Side-chain edits to a minibinder against a Knr4/Smi1-like domain-containing protein

The binder covers a surface of the Knr4/Smi1-like domain-containing protein made largely of loops and the end of a helix, where acidic side chains surround two tryptophans and a histidine. The binder has 85 residues and meets this surface with its first and third helices.

Target sequence: MVLIERVGEMRDIWDDGYSQSKKLTEEMVKDAEKKLGVKLPKSYIELCKMQNGGSLKYCDYPTPVPTNWADDHVNLPEIYGIGKEGILSSDYYIEEWELPKDIVLLCGEGHWWVAFDYRNTKDNPPVIYMDLEWGTDTLIFELAPDFETLVNGLFIYEDEK

Starting binder sequence: HEGETEEERRRRLRRKRLKVLMIQKIQQQAARLAAAGPDGRQTPKYRSLRKSLDQNIRFLRKLMDPEDADFDIDEFVRDAERQIQ

A model of the two together, with the target as the first chain:
């Protein structure tokens, strides 16, 4: 039963006591995949089975380039869950903010976004970060090669002072 | 907006929407910071939320232009800071 034990191997990044979301069902996953036209990463589904979206207790992630947040990391305060008030709002935000098509949004505040990048795949996409107000151009870069790598790389940035 | 390119128009409209969103976001962030108890104020999560608020205030100030003369951004920021403290 390796697949069942894989559920217990996902890092628990959820902030305790902060979830108003409905518990995830298999029907919700199938509905979301159909509406989005993609296959959601198994690691994302397993994380959402633990809690279907919400705030994170490890909010920081290293970056290879500076952003408006910091020189060497960004902050991801939450991950959207599977549903209408989560990843299914992606098409609305993509149109409203003129974001690239064929992505699924995981978190953002209008001028920055984190997303699954389905532009070149329908399965197991990389995770990208977008900064819409970085100078005169939109800054887009890969945060992680897949969702499991993102989850395992989340940390808490501590100022030395 | 005679003489404005399509790209210039799109950027102007986006920035107008960003102003509205940032005002709403700053208000939400201030309320969350204000709601933290004494233990909550000592967490990395509180510090990150405070840093995010400060960045969004700076971003909102960057978005202001002469057509926003009816919006008193200094009073808005003071109100947010008062709510937190």
């Amino acid at each position: 039963m390796v697949l069942i034990e894989r559920v217990g191997e996902m890092r628990d990044i959820w902030d305790d006591g902060y979830s108003q979301s409905k518990k995830l069902t298999e029907e919700m996953v199938k509905d979301a995949e159909k509406k989005l036209g993609v296959k959601l990463p198994k690691s994302y589904i397993e994380l959402c089975k633990m809690q279907n979206g919400g705030s994170l207790k490890y909010c920081d992630y290293p970056t290879p380039v500076p952003t408006n947040w910091a020189d060497d990391h960004v902050n991801l305060p939450e991950i959207y869950g599977i549903g209408k008030e989560g990843i299914l709002s992606s098409d609305y935000y993509i149109e409203e903010w003129e974001l690239p098509k064929d992505i699924v949004l995981l978190c953002g505040e209008g001028h920055w976004w984190v997303a699954f990048d389905y532009r070149n795949t329908k399965d197991n996409p990389p995770v990208i970060y977008m900064d819409l107000e970085w100078g005169t151009d939109t800054l887009i870069f890969e945060l992680a090669p897949d969702f499991e790598t993102l989850v395992n790389g989340l940390f808490i940035y501590e100022d030395e002072k | 907006h005679e003489g404005e390119t399509e790209e210039e128009r799109r950027r102007r409209l986006r920035r107008k929407r960003l102003k509205v969103l940032m005002i709403q976001k700053i208000q939400q962030q201030a309320a969350r910071l204000a709601a933290a108890g004494p233990d909550g104020r000592q967490t990395p999560k509180y510090r990150s939320l405070r840093k995010s608020l400060d960045q969004n205030i700076r971003f909102l100030r960057k978005l202001m232009d002469p057509e926003d003369a009816d919006f008193d951004i200094d009073e808005f920021v003071r109100d947010a800071e008062r709510q937190i403290q």

At the start, binder helix 1 lies across target Trp97 and Glu98, helix 3 runs past target Trp69, and both reach target Glu109, His111 and Glu133. Each round edits the top-ranked binder so far, called the running best. All structures and outcomes here are computed predictions, not measurements.

Round 1. Assuming the binder acquires Lys45Phe + Lys51Met, the complex is predicted to be about as stable as before. On helix 3, Phe45 gives up a salt bridge to target Asp15 and a hydrogen bond to the target's Leu56 backbone. Met51 still rests on target Trp69 but cannot bond to its backbone. New contacts elsewhere, including binder Arg11 with target Glu133, may compensate. The starting design remains the running best.

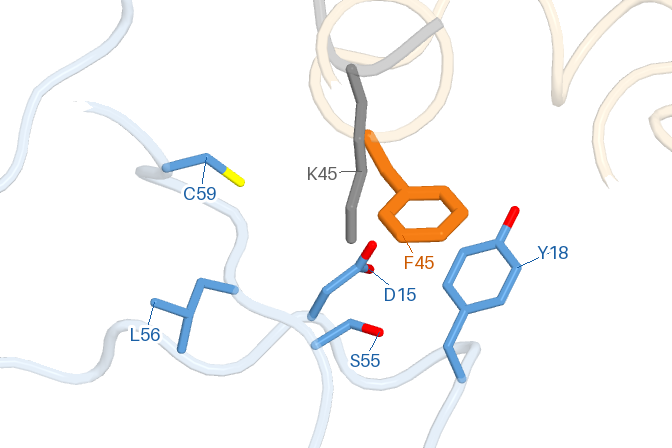
Lys45Phe, with the old side chain gray, the new one orange and target residues, including Asp15, Ser55 and Leu56, blue. Each close-up shows one of several predicted models, with close polar atoms joined by dashes; the discussion ignores those that don't recur across predictions.

Round 2. With Gln55Tyr + Phe59Ala, the binder is expected to bind about as tightly. Tyr55 trades a hydrogen bond to the target's Trp69 backbone for packing against target Asn68, Trp69, His111 and Trp112. A turn along helix 3, Ala59 keeps target His111 and exchanges Glu133 for Trp134. Adding one ring may offset removing another, and neither edit is kept.

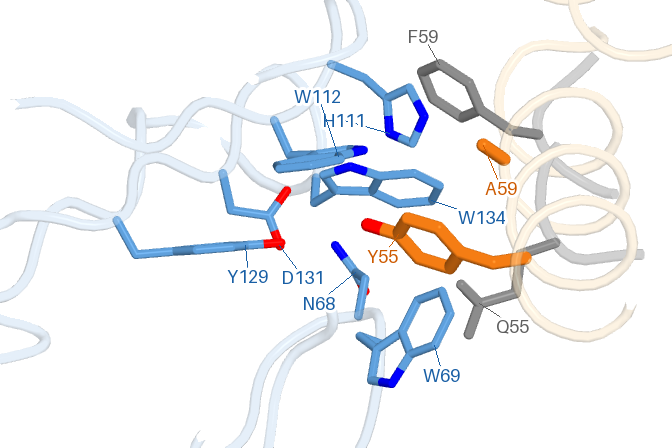
Gln55Tyr + Phe59Ala beside target Asn68, Trp69, His111 and Trp134.

Round 3. Built from the running best, the Asn56Ser + Phe59Tyr variant is predicted to be the weaker binder. Asn56 hydrogen-bonds to target Glu109 and His111, whereas serine holds no lasting contact, and the binder shifts. Tyr59 lies against target His111 and Glu133 as phenylalanine does, so serine's shorter reach is the likelier cause.

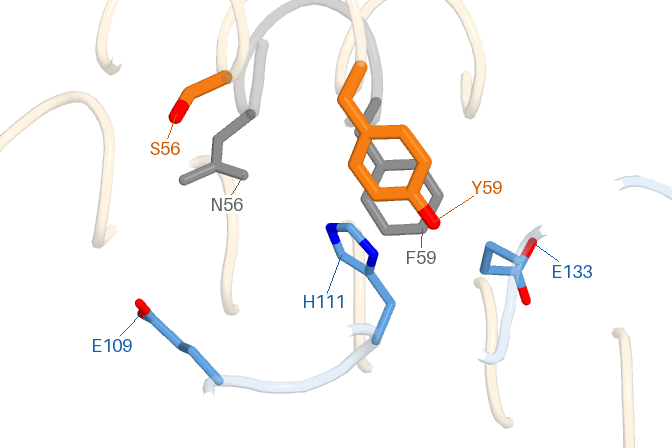
Asn56Ser + Phe59Tyr beside target Glu109, His111 and Glu133.

Round 4. Computationally, the binder carrying Met22Thr + Ser52Asp binds comparably to the running best. On helix 1, Met22 only grazes the target, so threonine has little to lose. Asp52 keeps little of serine's contact with target Trp69. The binder moves and its Asn56 lets go of target Glu109, while its Arg10 and Lys62 reach target Glu98 and Asn68, perhaps balancing the loss.

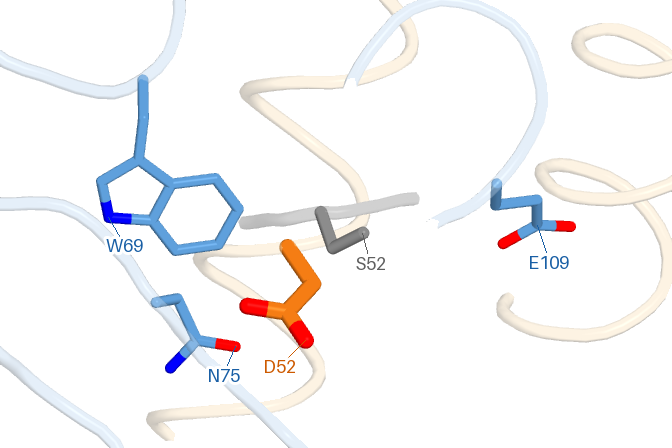
Ser52Asp near target Trp69, Asn75 and Glu109.

Round 5. Of the running best and the Arg17Met + Ser52Asn variant, the better predicted binder is the running best. Met17 on helix 1 keeps arginine's packing against target Trp97 and adds Glu96, while Asn52 stays against target Trp69. These contacts do not explain the decline, although removing a positive charge beside acidic residues could contribute.

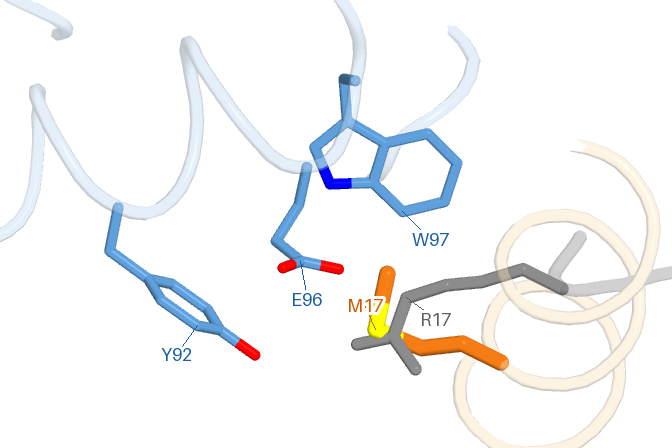
Arg17Met near target Tyr92, Glu96 and Trp97.

Round 6. If the binder acquires Arg14Glu + Lys51Phe, the complex is predicted to be far less stable. Arg14 on helix 1 forms a salt bridge with target Glu98, and Lys51 holds target Trp69. The variant cannot be placed reliably, so its contacts are unknown. Repulsion between Glu14 and target Glu98 is a plausible cause, but the bulky Phe51 may share the blame.

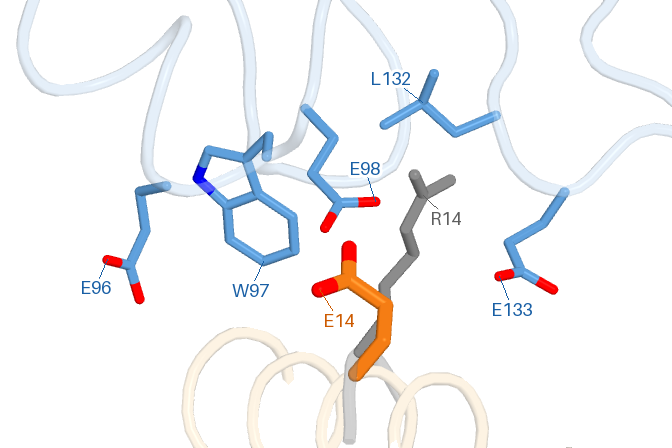
Arg14Glu, laid onto the earlier design's pose, near target Glu96, Trp97 and Glu98.

Round 7. With Arg17Lys + Ser48Lys, binding is expected to be about as tight as before. Lys17 leaves target Trp97 for a salt bridge and backbone hydrogen bond with Glu96. On helix 3, where Ser48 only brushes the surface, Lys48 pairs with target Asp60, touches Cys59 and bonds to the Tyr157 backbone. Such polar contacts may only repay the cost of displacing water, and the edits are dropped.

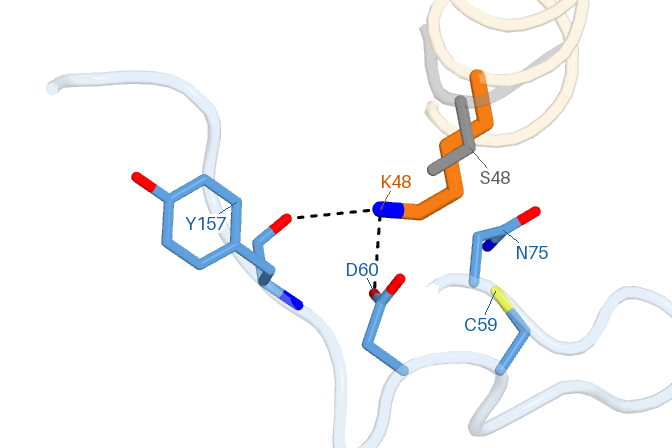
Ser48Lys beside target Cys59, Asp60 and Tyr157.

Round 8. The Met22Asn + Pro44Lys variant is modelled as neither stronger nor weaker than the running best. Asn22 remains marginal. On helix 3, Lys44 replaces proline's contact with target Ile156 by packing against Cys59 and pairing with Asp60. That gain may be cancelled as binder Ser52 leaves target Trp69 and binder Asn56 loses its bond to target Glu109.

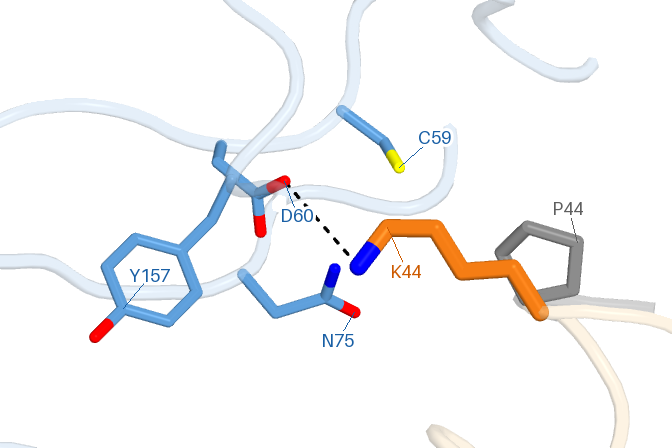
Pro44Lys near target Cys59 and Asp60, with the old binder laid onto the new pose.

Round 9. Computationally, the binder carrying Arg11Tyr + Leu21Tyr binds far more favorably than the running best. Both edits sit on helix 1, where position 11 has no settled contact before or after. Leu21 lies against target Trp97, and the larger Tyr21 spans both Trp97 and Glu109. Binder Arg14 gains packing with target Glu98 and binder Phe59 with target Trp97, though binder Lys25 loses its packing with target Glu109. A ring tipped with a hydroxyl plausibly suits this partly aromatic, partly polar patch, but neither edit is tested alone. Both are carried forward.

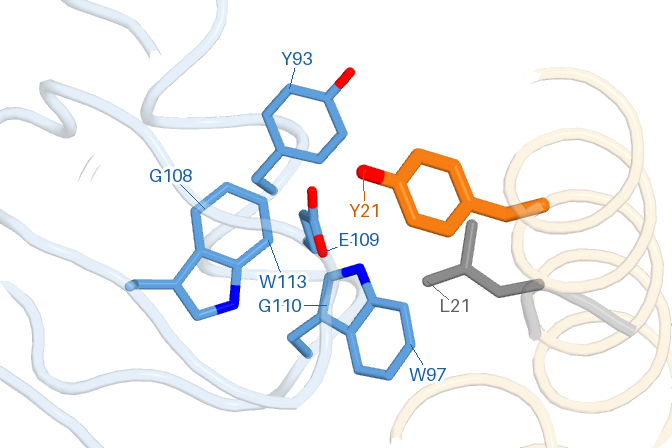
Leu21Tyr among target Tyr93, Trp97, Gly108 and Glu109.

Round 10. Between the running best and the Arg14Val + Gln29Arg variant, the prediction favors the running best by far. Arg14 bonds to the target's Glu96 backbone and pairs with Glu98, whereas valine can only rest against target Glu98 and Trp134. Further along helix 1, Arg29 turns a faint contact with target Glu109 into a salt bridge. This apparently cannot make up for the losses, which include binder Phe59's contacts with target Trp97 and Glu133.

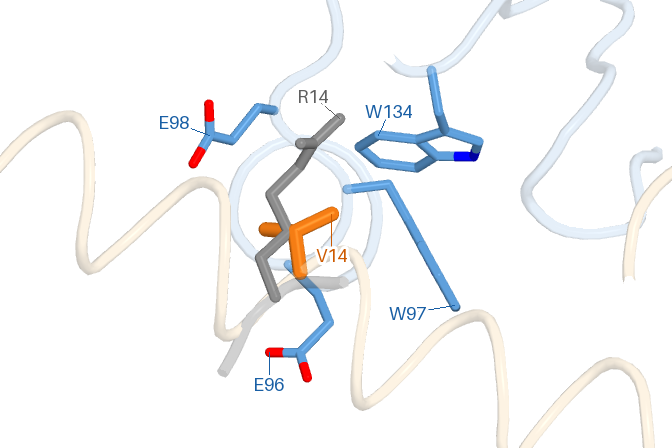
Arg14Val near target Glu96, Glu98 and Trp134, with the old binder laid onto the new pose.

Round 11. Assuming the binder takes on Leu18Ile + Lys51Ala, the modelled complex is far less stable. Leu18 on helix 1 sits against target Glu96 and Trp97, but Ile18 meets His111 instead. Ala51 nearly loses target Trp69. The binder shifts, its Tyr11 reaching target Glu133 and Gly135 while its Arg14 leaves target Glu96. Isoleucine branches closer to the backbone and may fit poorly, though shortening Lys51 could also matter.

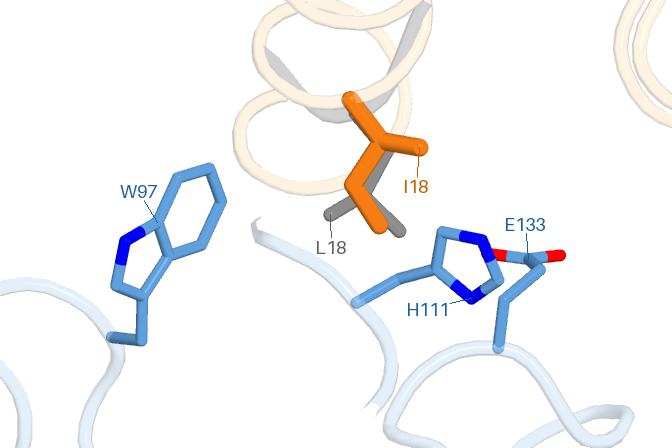
Leu18Ile near target Trp97, His111 and Glu133, with the old binder laid onto the new pose.

Round 12. With Leu18Phe + Tyr21His, the binder is expected to bind less tightly. Both new rings touch target Trp97, but position 18 loses target Glu96 and position 21 loses target Glu109. Binder Arg14 also parts from target Glu96, and binder Phe59 from target Trp97. This patch seems to call for particular shapes, beyond aromatic character alone.

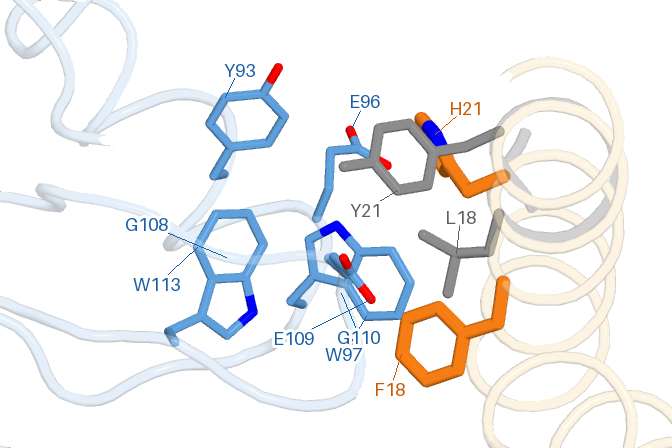
Leu18Phe + Tyr21His beside target Glu96, Trp97 and Glu109.

Round 13. Made from the running best, the Arg14Asn + Asn56Asp variant is predicted to be much the weaker binder. It has no dependable placement, so only the old contacts offer clues. Asn14 lacks the length and charge with which arginine holds target Glu96 and Glu98. Asp56 would put a negative charge where an amide donates a hydrogen bond to target Glu109. Either could be costly.

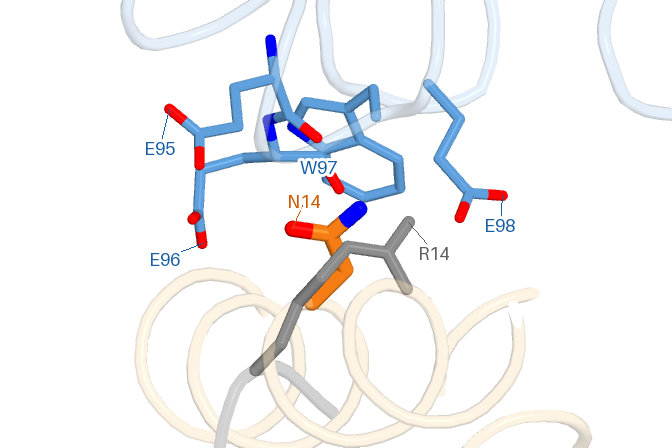
Arg14Asn, laid onto the earlier design's pose, near target Glu95, Glu96 and Glu98.

Round 14. Computationally, the binder carrying Tyr21Phe + Lys45Tyr binds far less favorably than the running best. Phe21 still covers target Trp97 and Glu109 and adds Gly110, but has no hydroxyl. Tyr45 exchanges target Asp15 and Leu56 for a hydrogen bond and packing with Ser55. The binder moves, loosening its Arg14 from target Glu96 and Glu98. Since round 1 tolerates a ring at position 45, the missing hydroxyl is a reasonable, unproven suspect.

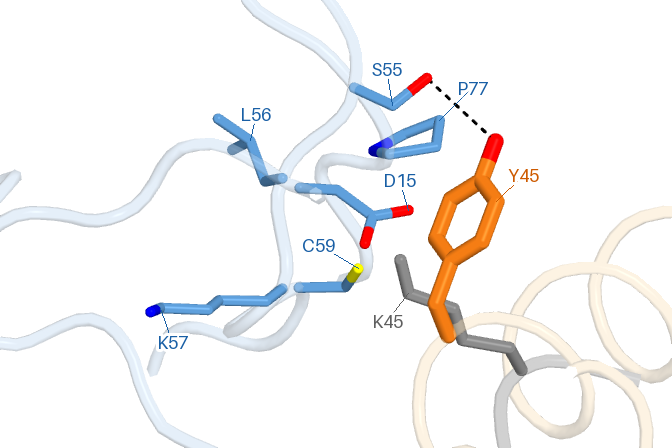
Lys45Tyr beside target Asp15, Ser55 and Leu56.

Round 15. Of the running best and the Arg10Glu + Arg58Glu variant, the better predicted binder is the variant. Neither position 10 on helix 1 nor position 58 on helix 3 holds the target before or after. Binder Lys25 regains packing with target Glu109, but it also does so in rounds 12 and 14, so contacts leave the gain unexplained. The glutamates might ease repulsion among the binder's many positive side chains. Both edits are carried forward.

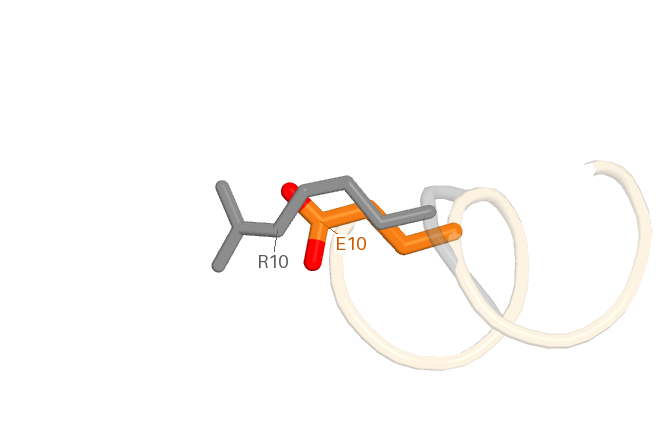
Arg10Glu, with no target residue close enough to be drawn.

Round 16. Should the binder acquire Lys25His + Gln55Ser, the complex is predicted to stay about as stable. His25 on helix 1 keeps the packing against target Glu109 and adds a hydrogen bond to it. Ser55 gives up target Trp69 and the Asn68 backbone, and only skims His111. The effects may cancel, or both may be small, and neither edit is kept.

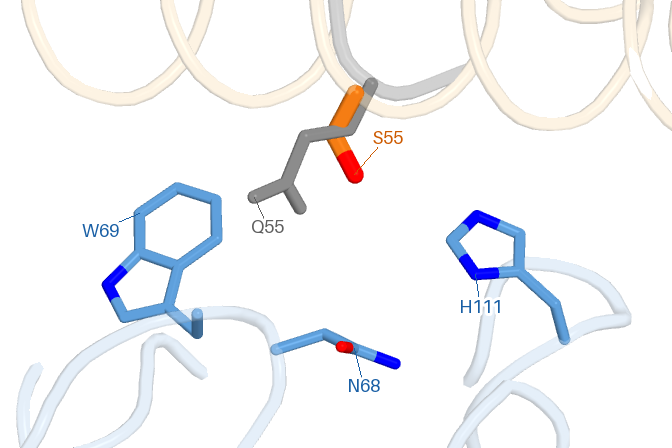
Gln55Ser near target Asn68, Trp69 and His111.

Round 17. With Leu18Phe + Lys45Asn, the binder is expected to hold the target less tightly. Phe18 touches target Glu96 and Trp97 as leucine does, but neighboring binder Met22 loses Trp97, which suggests crowding. Asn45 forfeits lysine's bonds to target Asp15 and Leu56. Leu18Phe also figures in the decline of round 12, making it the likelier cause.

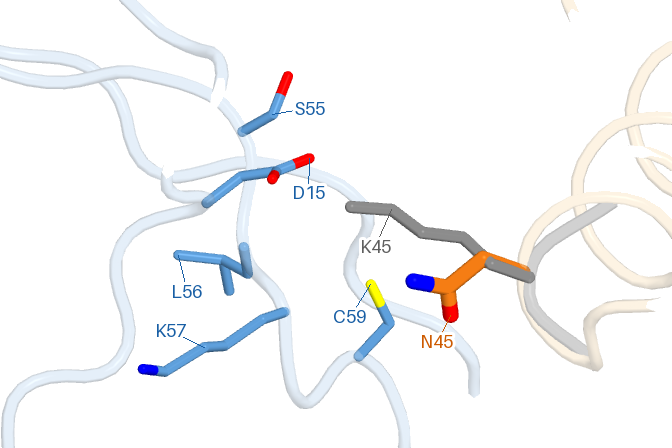
Lys45Asn beside target Asp15, Leu56, Lys57 and Cys59.

Round 18. The Lys45Leu + Ser48Ala variant is predicted to be neither stronger nor weaker than the running best. Leu45 swaps the bonds to target Asp15 and Leu56 for nonpolar contact with Cys59, and Ala48 rests on target Trp69 as serine does. As in round 1, the salt bridge at position 45 appears replaceable. The running best is unchanged.

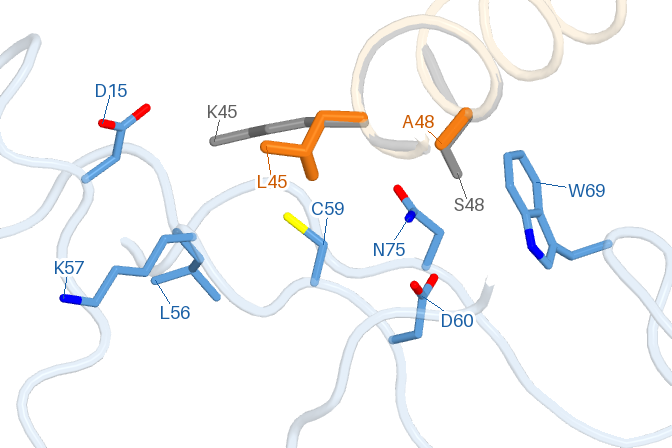
Lys45Leu + Ser48Ala near target Asp15, Cys59 and Trp69.

The best design of the series carries Arg10Glu + Arg11Tyr + Leu21Tyr + Arg58Glu and is predicted to bind far better than the start, with a confidently modelled interface.

Final binder sequence: HEGETEEEREYRLRRKRLKVYMIQKIQQQAARLAAAGPDGRQTPKYRSLRKSLDQNIEFLRKLMDPEDADFDIDEFVRDAERQIQ

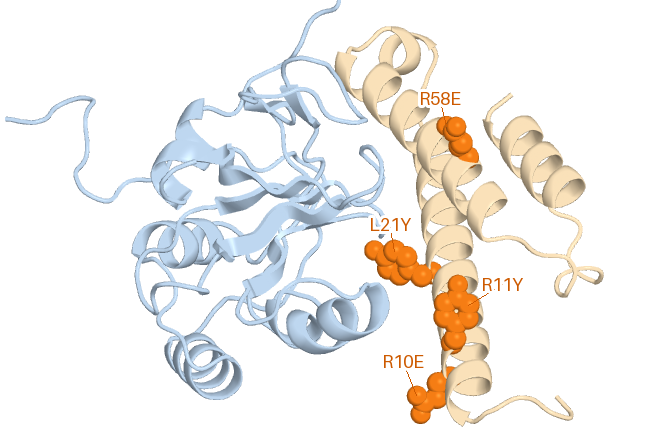
The whole final complex, with the target pale blue, the binder pale orange and the side chains that differ from the start as orange spheres.

The predictions favor a binder whose first helix fits closely around target Trp97. They prefer a long, positive arginine at binder position 14 for target Glu96 and Glu98, leucine at 18, and tyrosine at 21. In the final model, that tyrosine lies against target Tyr93, Trp97 and Glu109 and hydrogen-bonds to the Gly108 backbone. On helix 3, they favor a neutral amide at 56 that bridges target Glu109 and His111. Binder positions 48, 51, 52 and 55 cover target Trp69, and each accepts some change, as do 44, 45 and 59. Away from the contacts, glutamates at 10 and 58 are favored as a pair.

The variants to avoid, by these predictions, are those that shorten Arg14 or reverse its charge, put isoleucine or phenylalanine at 18, replace Tyr21 with histidine or phenylalanine, or put serine or aspartate at 56. An extra salt bridge is no assurance of better predicted binding, even on this acidic surface. Because every edit comes with a partner, each single-position preference remains an inference.